# Design review: an antibody Fv against an HPr domain-containing protein

The binder covers a largely nonpolar surface on an HPr domain-containing protein from Eubacteriales. A short helical stretch displays isoleucine, leucine and methionine among glycines, which leave the backbone accessible. Strand and loop residues lie alongside, and a neighbouring helix brings charged side chains to the rim.

Target sequence: MQEYRIKLNNTGEVREFVRAAERCPFDIDVYYNHIFVDGKSILGMMGLDLGQTLNVRCNGSDEAFEAFLREFPERRGNVA

Starting Fv: VH: EVTLKESGPALVKPTQTLTLTCTFSGFSLTTPVLFVGWIRQPPGKALEWLANIWYNDFIDYNPSLKNRLTISKDTSKNQVVLTMTNMDPVDTATYYCARGDPNGLGVWGQGTMVTVSS VL: DIQMTQSPSSLSASVGDRVTITCLASEDISRHLAWYQQKPGKAPKLLIYAASTLQSGVPSRFSGSGSGTDYTLTISSLQPEDFATYYCQQYRELSLTFGGGTKVEIK

Backbone model:
Amino acid sequence: MQEYRIKLNNTGEVREFVRAAERCPFDIDVYYNHIFVDGKSILGMMGLDLGQTLNVRCNGSDEAFEAFLREFPERRGNVA
Amino acid sequence: EVTLKESGPALVKPTQTLTLTCTFSGFSLTTPVLFVGWIRQPPGKALEWLANIWYNDFIDYNPSLKNRLTISKDTSKNQVVLTMTNMDPVDTATYYCARGDPNGLGVWGQGTMVTVSS
Amino acid sequence: DIQMTQSPSSLSASVGDRVTITCLASEDISRHLAWYQQKPGKAPKLLIYAASTLQSGVPSRFSGSGSGTDYTLTISSLQPEDFATYYCQQYRELSLTFGGGTKVEIK
């Protein structure tokens, strides 16, 4: 189980995230506060607050997906 | 209890513009992940999705109808409005609004029948 | 658009029968599929989402399965109240599409 923190600033980035997540053979959950969505669901992901730090929980690892996530950084050490 | 109710004209003439209002209670369209959608069903035929609007004003339309559709919301009134231009007899259908979340369309209105004829 | 082909278009079965309804997507929808039940004169009711997860309050005789392009709704023991039309619906993309429906009639 690996977790990442990212920020998606517009609906185009959300669509790119969903496309990248769909290529993974493992579950990807995205959450912040009390809200949890399937990272492979465009219907759920489109309803998230843009500009929030999102937690991405992967039940597996994939080098291409990890590289993709690095394109949408939120500060790693900026944890409350 | 979450409820939605569609309102608008029962009869529309060809070429006219249809305006439908979805009035809902038990939730506000200010909550992340929630959206309100419109779906129609011609008599005896399958369901056809029309449009969705999310709490943050993101909007998506059925691509085959997008040039004819406009969706908007008034969160202070708990209303979503759908406008469809250039109505034709083939648009005769029951029109539903529904609340959706990441799991689909979980709560539906009762529907309103709209007949398009001369 | 992702096209959803539903079969059969109608079927007749007896109370207690096992009923199977199939939904075929024109491309891989990665289990982003919902099933709805619609009784005459009523709005649709969500039964199953994510291909196999039952919505709260749905009887356990309903089940969903499938992956990729092929999906199935099963009613393990048909009851009189299951007379309805059933629709599949993909939500892999925002342009939501429904299958053509399967009307279930009791003999």

Numbering is sequential along each chain shown. All structures are computed, and every verdict on binding comes from a predicted score for the interface, with nothing measured. Each round mutates the incumbent, the best design so far, and is compared with it.

## The loops around target L43 and G47

Round 1 makes heavy-chain V33G+F58Y+D101T. V33 forms a backbone hydrogen bond with target G47, F58 rests on target T11 and M46, and D101 grazes target L43. Predicted affinity decreases sharply. The variant has no reliable pose, so contacts cannot show which mutation is responsible.

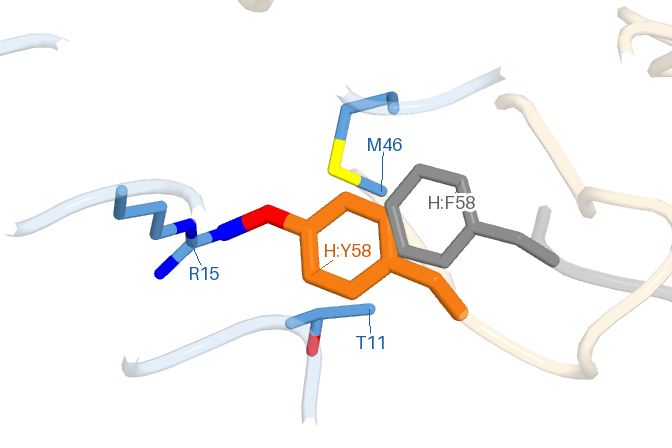
Heavy-chain F58Y near target T11, R15 and M46, with the old side chain gray, the new one orange and target residues blue. The close-ups each come from a single predicted structure, whose polar contacts are dashed; the text goes by what most predictions agree on, which may be fewer bonds.

Round 2 tries heavy-chain V33D+F58M+P102L, changing the same partners of target G47, T11 and M46, plus a proline lying against target G44. The result is far inferior by the score, and its placement is again uncertain. A charge beside nonpolar surface or crowding at target G44 could contribute.

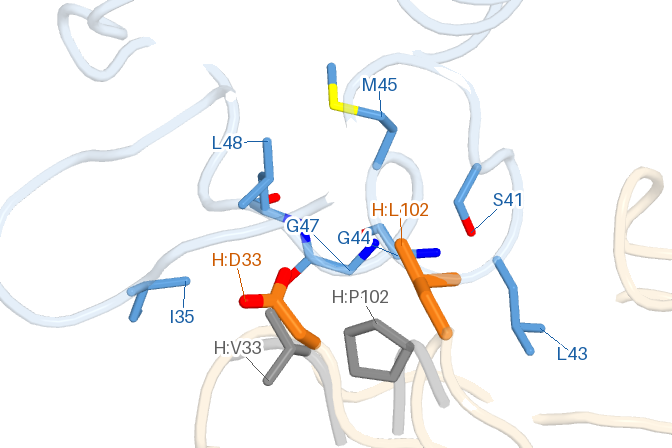
Heavy-chain P102L and V33D, overlaid on the incumbent's pose, near target I35, G44 and G47.

Round 3 introduces light-chain Y91H+L94Y. Y91 contacts target L43, while L94 spans target I42, L43 and M46. The pair is expected to reduce affinity. No dependable pose emerges, so a disturbed fit around target L43 is only a guess.

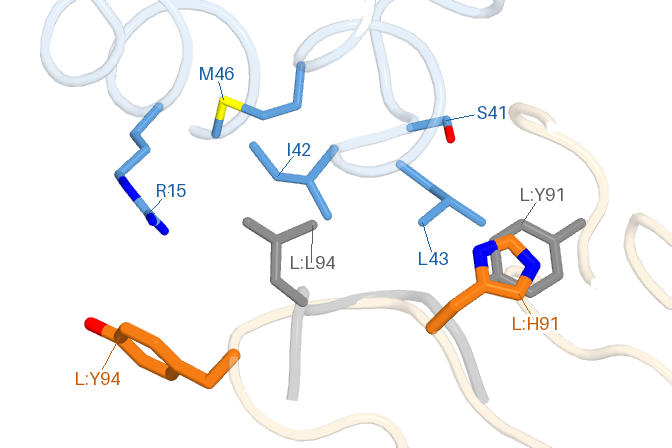
Light-chain Y91H and L94Y, overlaid on the incumbent's pose, beside target I42, L43 and M46.

Round 4 makes heavy-chain V33L alone, where valine offers its backbone hydrogen bond to target G47. Predicted affinity increases, and the variant becomes the incumbent. Leucine keeps the bond and packs against target I35, V37 and G47, suggesting that its extra reach covers nonpolar surface that valine misses. Elsewhere, heavy-chain N56 bonds to the target M46 backbone, heavy-chain F58 reaches target L50, and heavy-chain D60 forms a salt bridge with target R15.

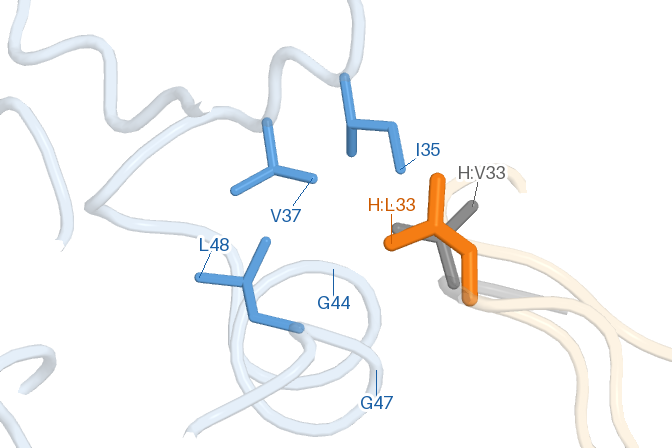
Heavy-chain V33L beside target I35, V37 and G47.

## The flanks of target M46 and the charged rim

Round 5 combines heavy-chain Y55W+F58Y. Y55 lies on target G47 and bonds to the backbone of target G47 and D49; F58 touches target T11, M46 and L50. The variant is superior by the score, and both mutations carry forward. W55 keeps the G47 bond and packs against target D49, Y58 retains its predecessor's partners, and the salt bridge to target R15 disappears. The broader indole may suit this edge, but neither mutation is tested alone.

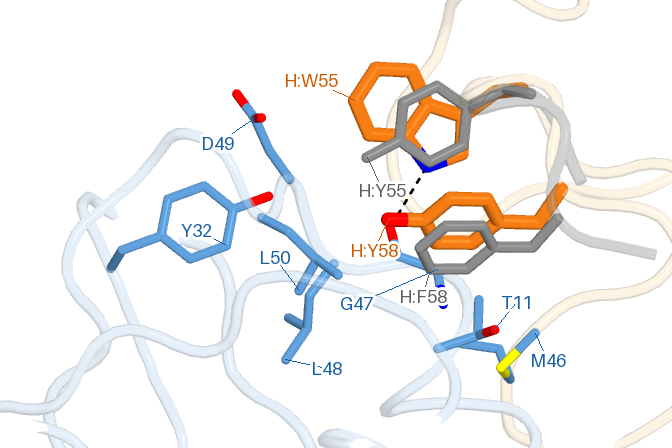
Heavy-chain Y55W and F58Y with target T11, M46, G47, D49 and L50.

Round 6 tests light-chain E93F, replacing a glutamate that pairs with target R19. Predicted affinity decreases. Phenylalanine only brushes target I42, so the mutation probably gives up a useful charge pair for little packing, even though heavy-chain W54 gains contact with target G47.

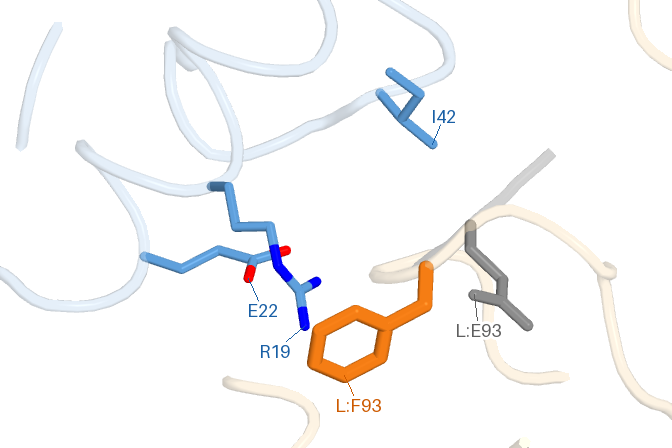
Light-chain E93F near target R19, E22 and I42.

Round 7 joins heavy-chain D60Y to light-chain Y91W+L96Y. D60 skims target R15, Y91 sits against target L43, and L96 just reaches that same leucine. This set is expected to reduce affinity greatly. Y60 gains target T11 and M46, including a backbone bond to M46, while W91 keeps its partner and Y96 makes only slight contact. Heavy-chain W54 and N56 both lose their hold on target M46, so the added bulk may displace existing interactions.

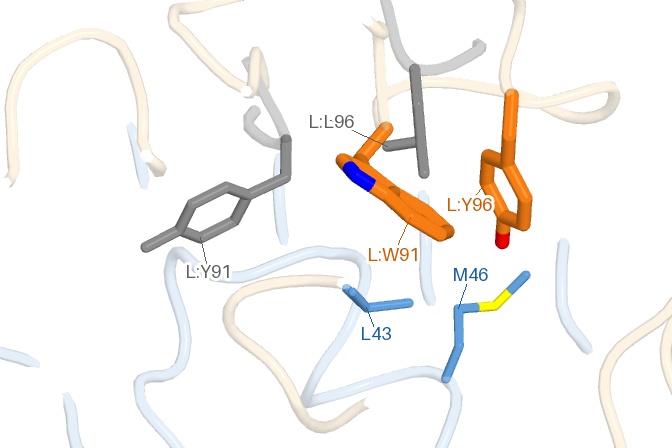
Light-chain Y91W and L96Y beside target L43 and M46.

Round 8 pairs heavy-chain L33M with light-chain L94S. L33 covers target I35, V37 and G47, and L94 covers target I42 and M46. By the score, the variant is far inferior. M33 reaches target G44 but loses target I35 and the backbone bond to G47. S94 bonds to target R15 but releases target M46. Either leucine may fit its nonpolar site better than its replacement does.

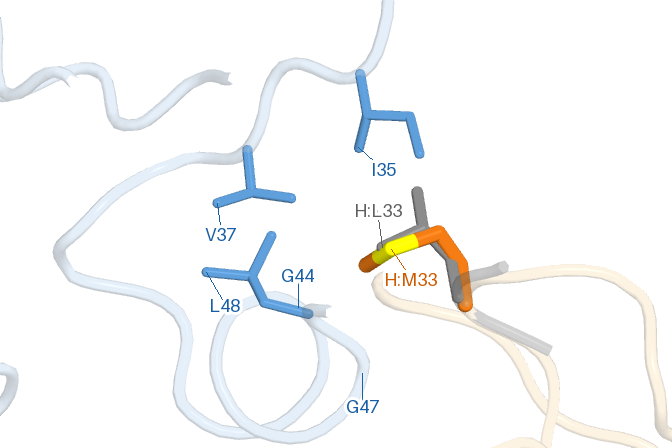
Heavy-chain L33M among target I35, V37, G44 and G47.

Round 9 makes heavy-chain Y58D and light-chain Y91L. Y58 lies across target T11, M46 and L50, and Y91 meets target L43. Predicted affinity decreases steeply. L91 retains its partner, but D58 scarcely reaches the target, and heavy-chain F35, W54 and N56 lose contacts with target L43 or M46. Trading a ring for a carboxylate beside methionine is a plausible cause, though the light-chain change may share the cost.

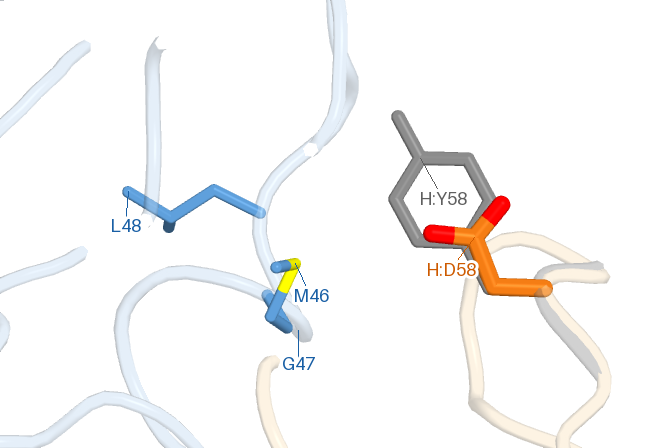
Heavy-chain Y58D near target M46, G47 and L48, with the incumbent overlaid on the new pose.

## The heavy-chain loops and the interface margins

Round 10 tries heavy-chain L105F, at a position with no persistent target contact. It is inferior by the score. F105 also stays clear of the target. Light-chain H32 shifts its hydrogen bond from target K40 to D38, while heavy-chain W54 and D60 gain contacts. These changes do not explain the result, which may be indirect.

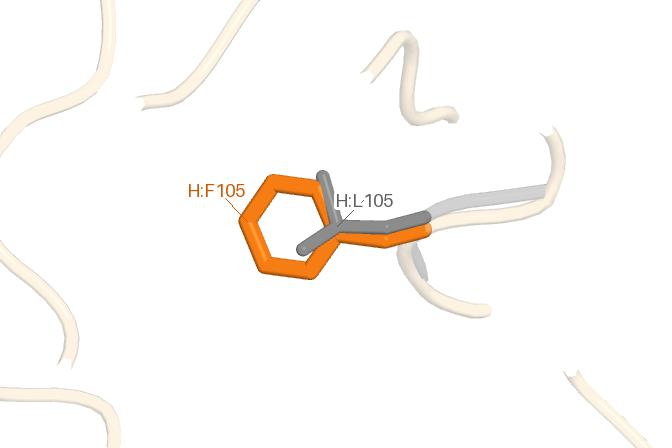
Heavy-chain L105F, with no target residue near enough to draw.

Round 11 brings heavy-chain W54Y+G104L. W54 presses on target L43 and M46, whereas G104 only grazes target L43. A large decrease in predicted affinity follows. Both new residues make only glancing contact with target L43, and heavy-chain L33, W55 and N56 lose interactions with target G47, D49 and M46, respectively. Lost packing at 54 or a loop distorted by replacing glycine could be responsible.

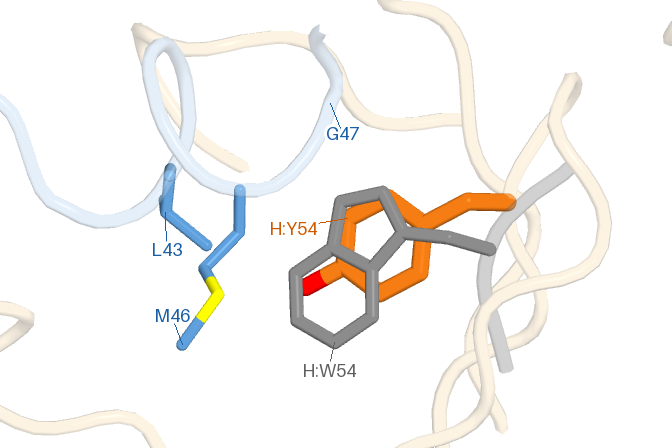
Heavy-chain W54Y beside target L43, M46 and G47.

Round 12 combines heavy-chain T30S+P32G with light-chain R92Y. T30 has no lasting contact, P32 leans on target I35, and R92 forms a salt bridge with target E22 while lying near the like charge of target R19. The combination is expected to reduce affinity. S30 stays uninvolved, G32 merely brushes target G47, and Y92 touches target E22 without pairing charges. Losing the bridge and the proline contact may outweigh any relief of repulsion.

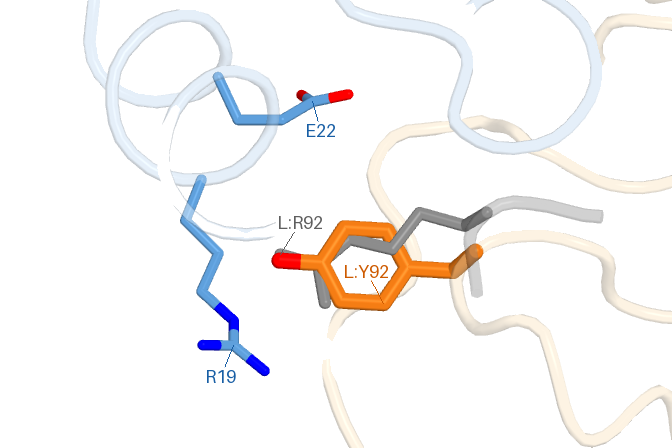
Light-chain R92Y with target R19 and E22.

Round 13 isolates heavy-chain L33N, replacing the leucine over target I35, V37 and G47. Predicted affinity decreases greatly. Asparagine preserves the backbone bond to target G47 and adds a bond to the target L48 backbone, which heavy-chain N56 relinquishes. The packing at 33 vanishes. Because the two side chains are similar in size, this suggests that the site favors nonpolar character over a new polar bond.

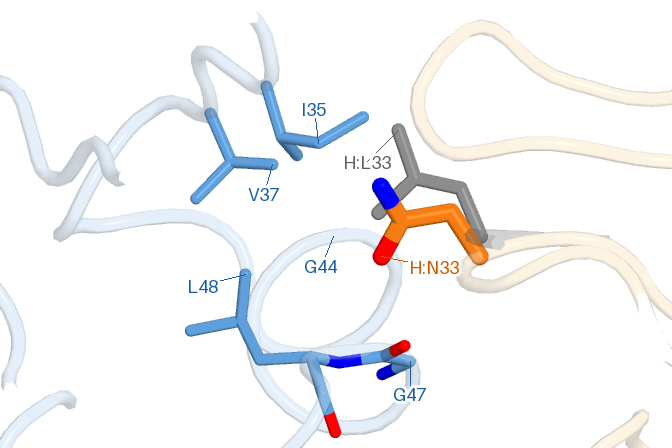
Heavy-chain L33N near target I35, V37, G47 and L48.

## CDR-H2 and its neighbours over target M46 and G47

Round 14 makes heavy-chain W54F+Y58F+L105F. W54 contacts target L43 and M46, Y58 contacts target T11, M46 and L50, and L105 has no steady partner. The set is expected to enhance affinity and becomes the incumbent. F54 now lies on target M46 and G47, F58 packs only against target M46, and F105 remains off the target. Plain phenyl rings may fit better around the methionine, but the contacts offer no clear explanation. L105F alone is unfavorable in round 10, so it may depend on context or be a cost that the others outweigh.

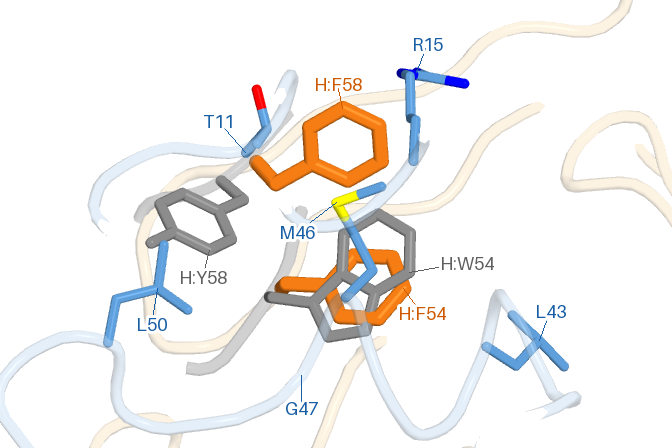
Heavy-chain W54F and Y58F around target T11, L43, M46, G47 and L50.

Round 15 joins heavy-chain F54K+W55Y to light-chain E93V. F54 covers target M46 and G47, W55 engages target G47 and D49, and E93 now only skims target I42. The variant is far inferior by the score. It cannot be placed with confidence, though lysine facing nonpolar surface is a likely liability.

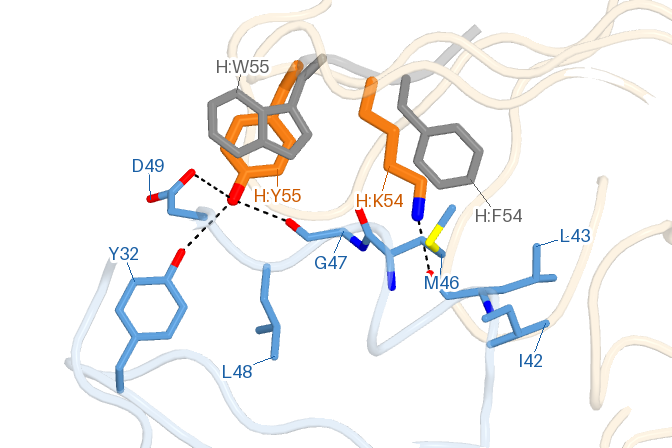
Heavy-chain F54K and W55Y near target M46, G47 and D49.

Round 16 tests heavy-chain L33G+D60S with light-chain R31K. L33 spans target I35, V37, G47 and L48, while D60 and R31 have no stable contacts. Predicted affinity decreases. G33 hardly meets target G47, and S60 and K31 remain unengaged. Removal of the leucine packing is the likeliest reason, despite added contact with target T11 and E22 elsewhere.

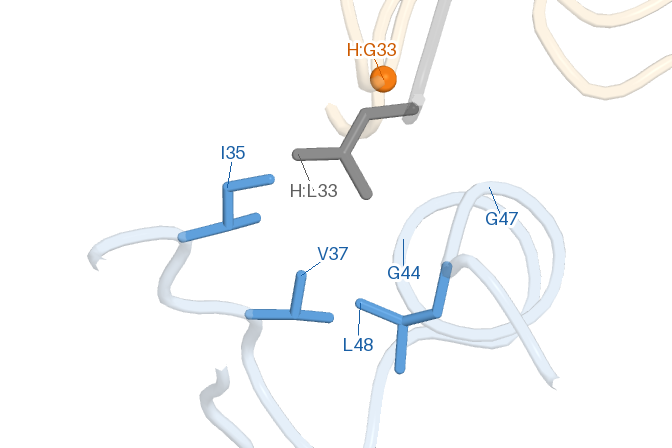
Heavy-chain L33G beside target I35, V37, G47 and L48.

Round 17 combines heavy-chain N52F+F58Q with light-chain L94V. N52 has no regular partner, F58 rests on target M46, and L94 touches target I42. These mutations are expected to reduce affinity substantially. Yet F52 gains target L43 and M46, Q58 bonds to target T11 and the M46 backbone, V94 keeps its partner, and the salt bridge to target R15 returns. The contacts do not account for the loss; crowding or burial of a polar amide is possible.

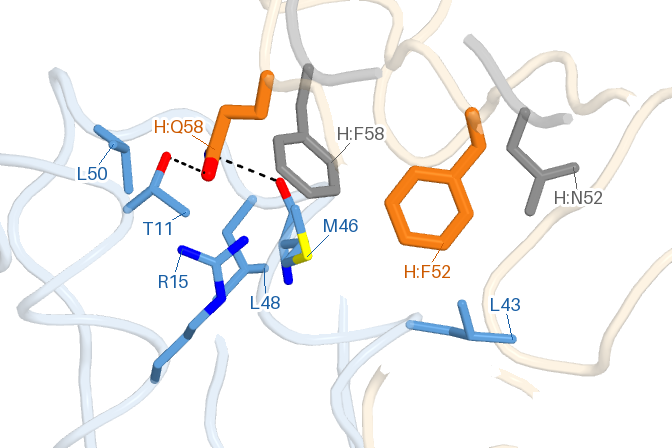
Heavy-chain N52F and F58Q near target T11, R15, L43 and M46.

## The whole interface

The best design is the round 14 variant, which is far superior to the start by the score and has a confidently modelled interface. It carries heavy-chain V33L+W54F+Y55W+L105F. Heavy-chain position 58 is back to phenylalanine, and the light chain is unchanged.

Final Fv: VH: EVTLKESGPALVKPTQTLTLTCTFSGFSLTTPLLFVGWIRQPPGKALEWLANIFWNDFIDYNPSLKNRLTISKDTSKNQVVLTMTNMDPVDTATYYCARGDPNGFGVWGQGTMVTVSS VL: DIQMTQSPSSLSASVGDRVTITCLASEDISRHLAWYQQKPGKAPKLLIYAASTLQSGVPSRFSGSGSGTDYTLTISSLQPEDFATYYCQQYRELSLTFGGGTKVEIK

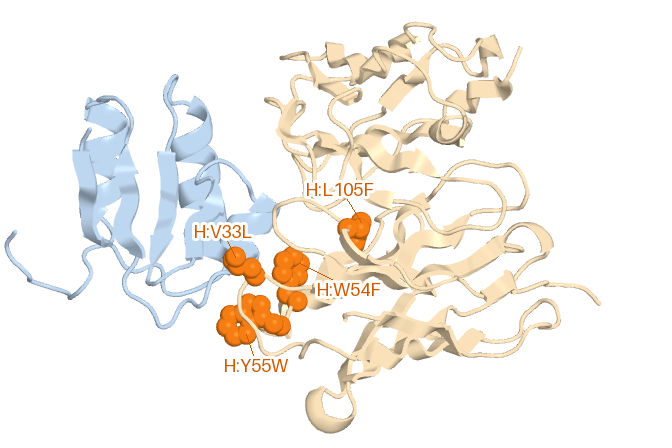
The final complex, with the target pale blue, the binder pale orange and side chains that differ from the start as orange spheres.

The predictions favor nonpolar coverage of the target from I42 to G47, supported by hydrogen bonds to its backbone. The clearest preference is leucine at heavy-chain 33, which reaches target I35 and V37 while its backbone bonds to target G47. Single mutations rank it above both valine and asparagine.

In heavy-chain CDR-H2, the favored combination places F54 and F58 against target M46, W55 over target G47 and D49, and N56 in hydrogen bonds with the backbone of target M46 and L48. The aromatic preferences come from grouped mutations and are individually less certain. Heavy-chain F35 and light-chain Y91 supply rings for target L43, heavy-chain P102 meets target G44, and light-chain L94 covers target I42. At the rim, light-chain H32 engages target K40 and S41, light-chain R92 pairs with target E22, and glutamate is preferred to phenylalanine at light-chain 93.

The predictions disfavor variants that put glycine or polar residues at heavy-chain 33, place charges at heavy-chain 54 or 58, remove the light-chain salt bridges, or add several bulky rings around target L43 and M46. Extra contacts alone are a poor guide, since new hydrogen bonds and the salt bridge to target R15 repeatedly appear in variants with lower predicted affinity.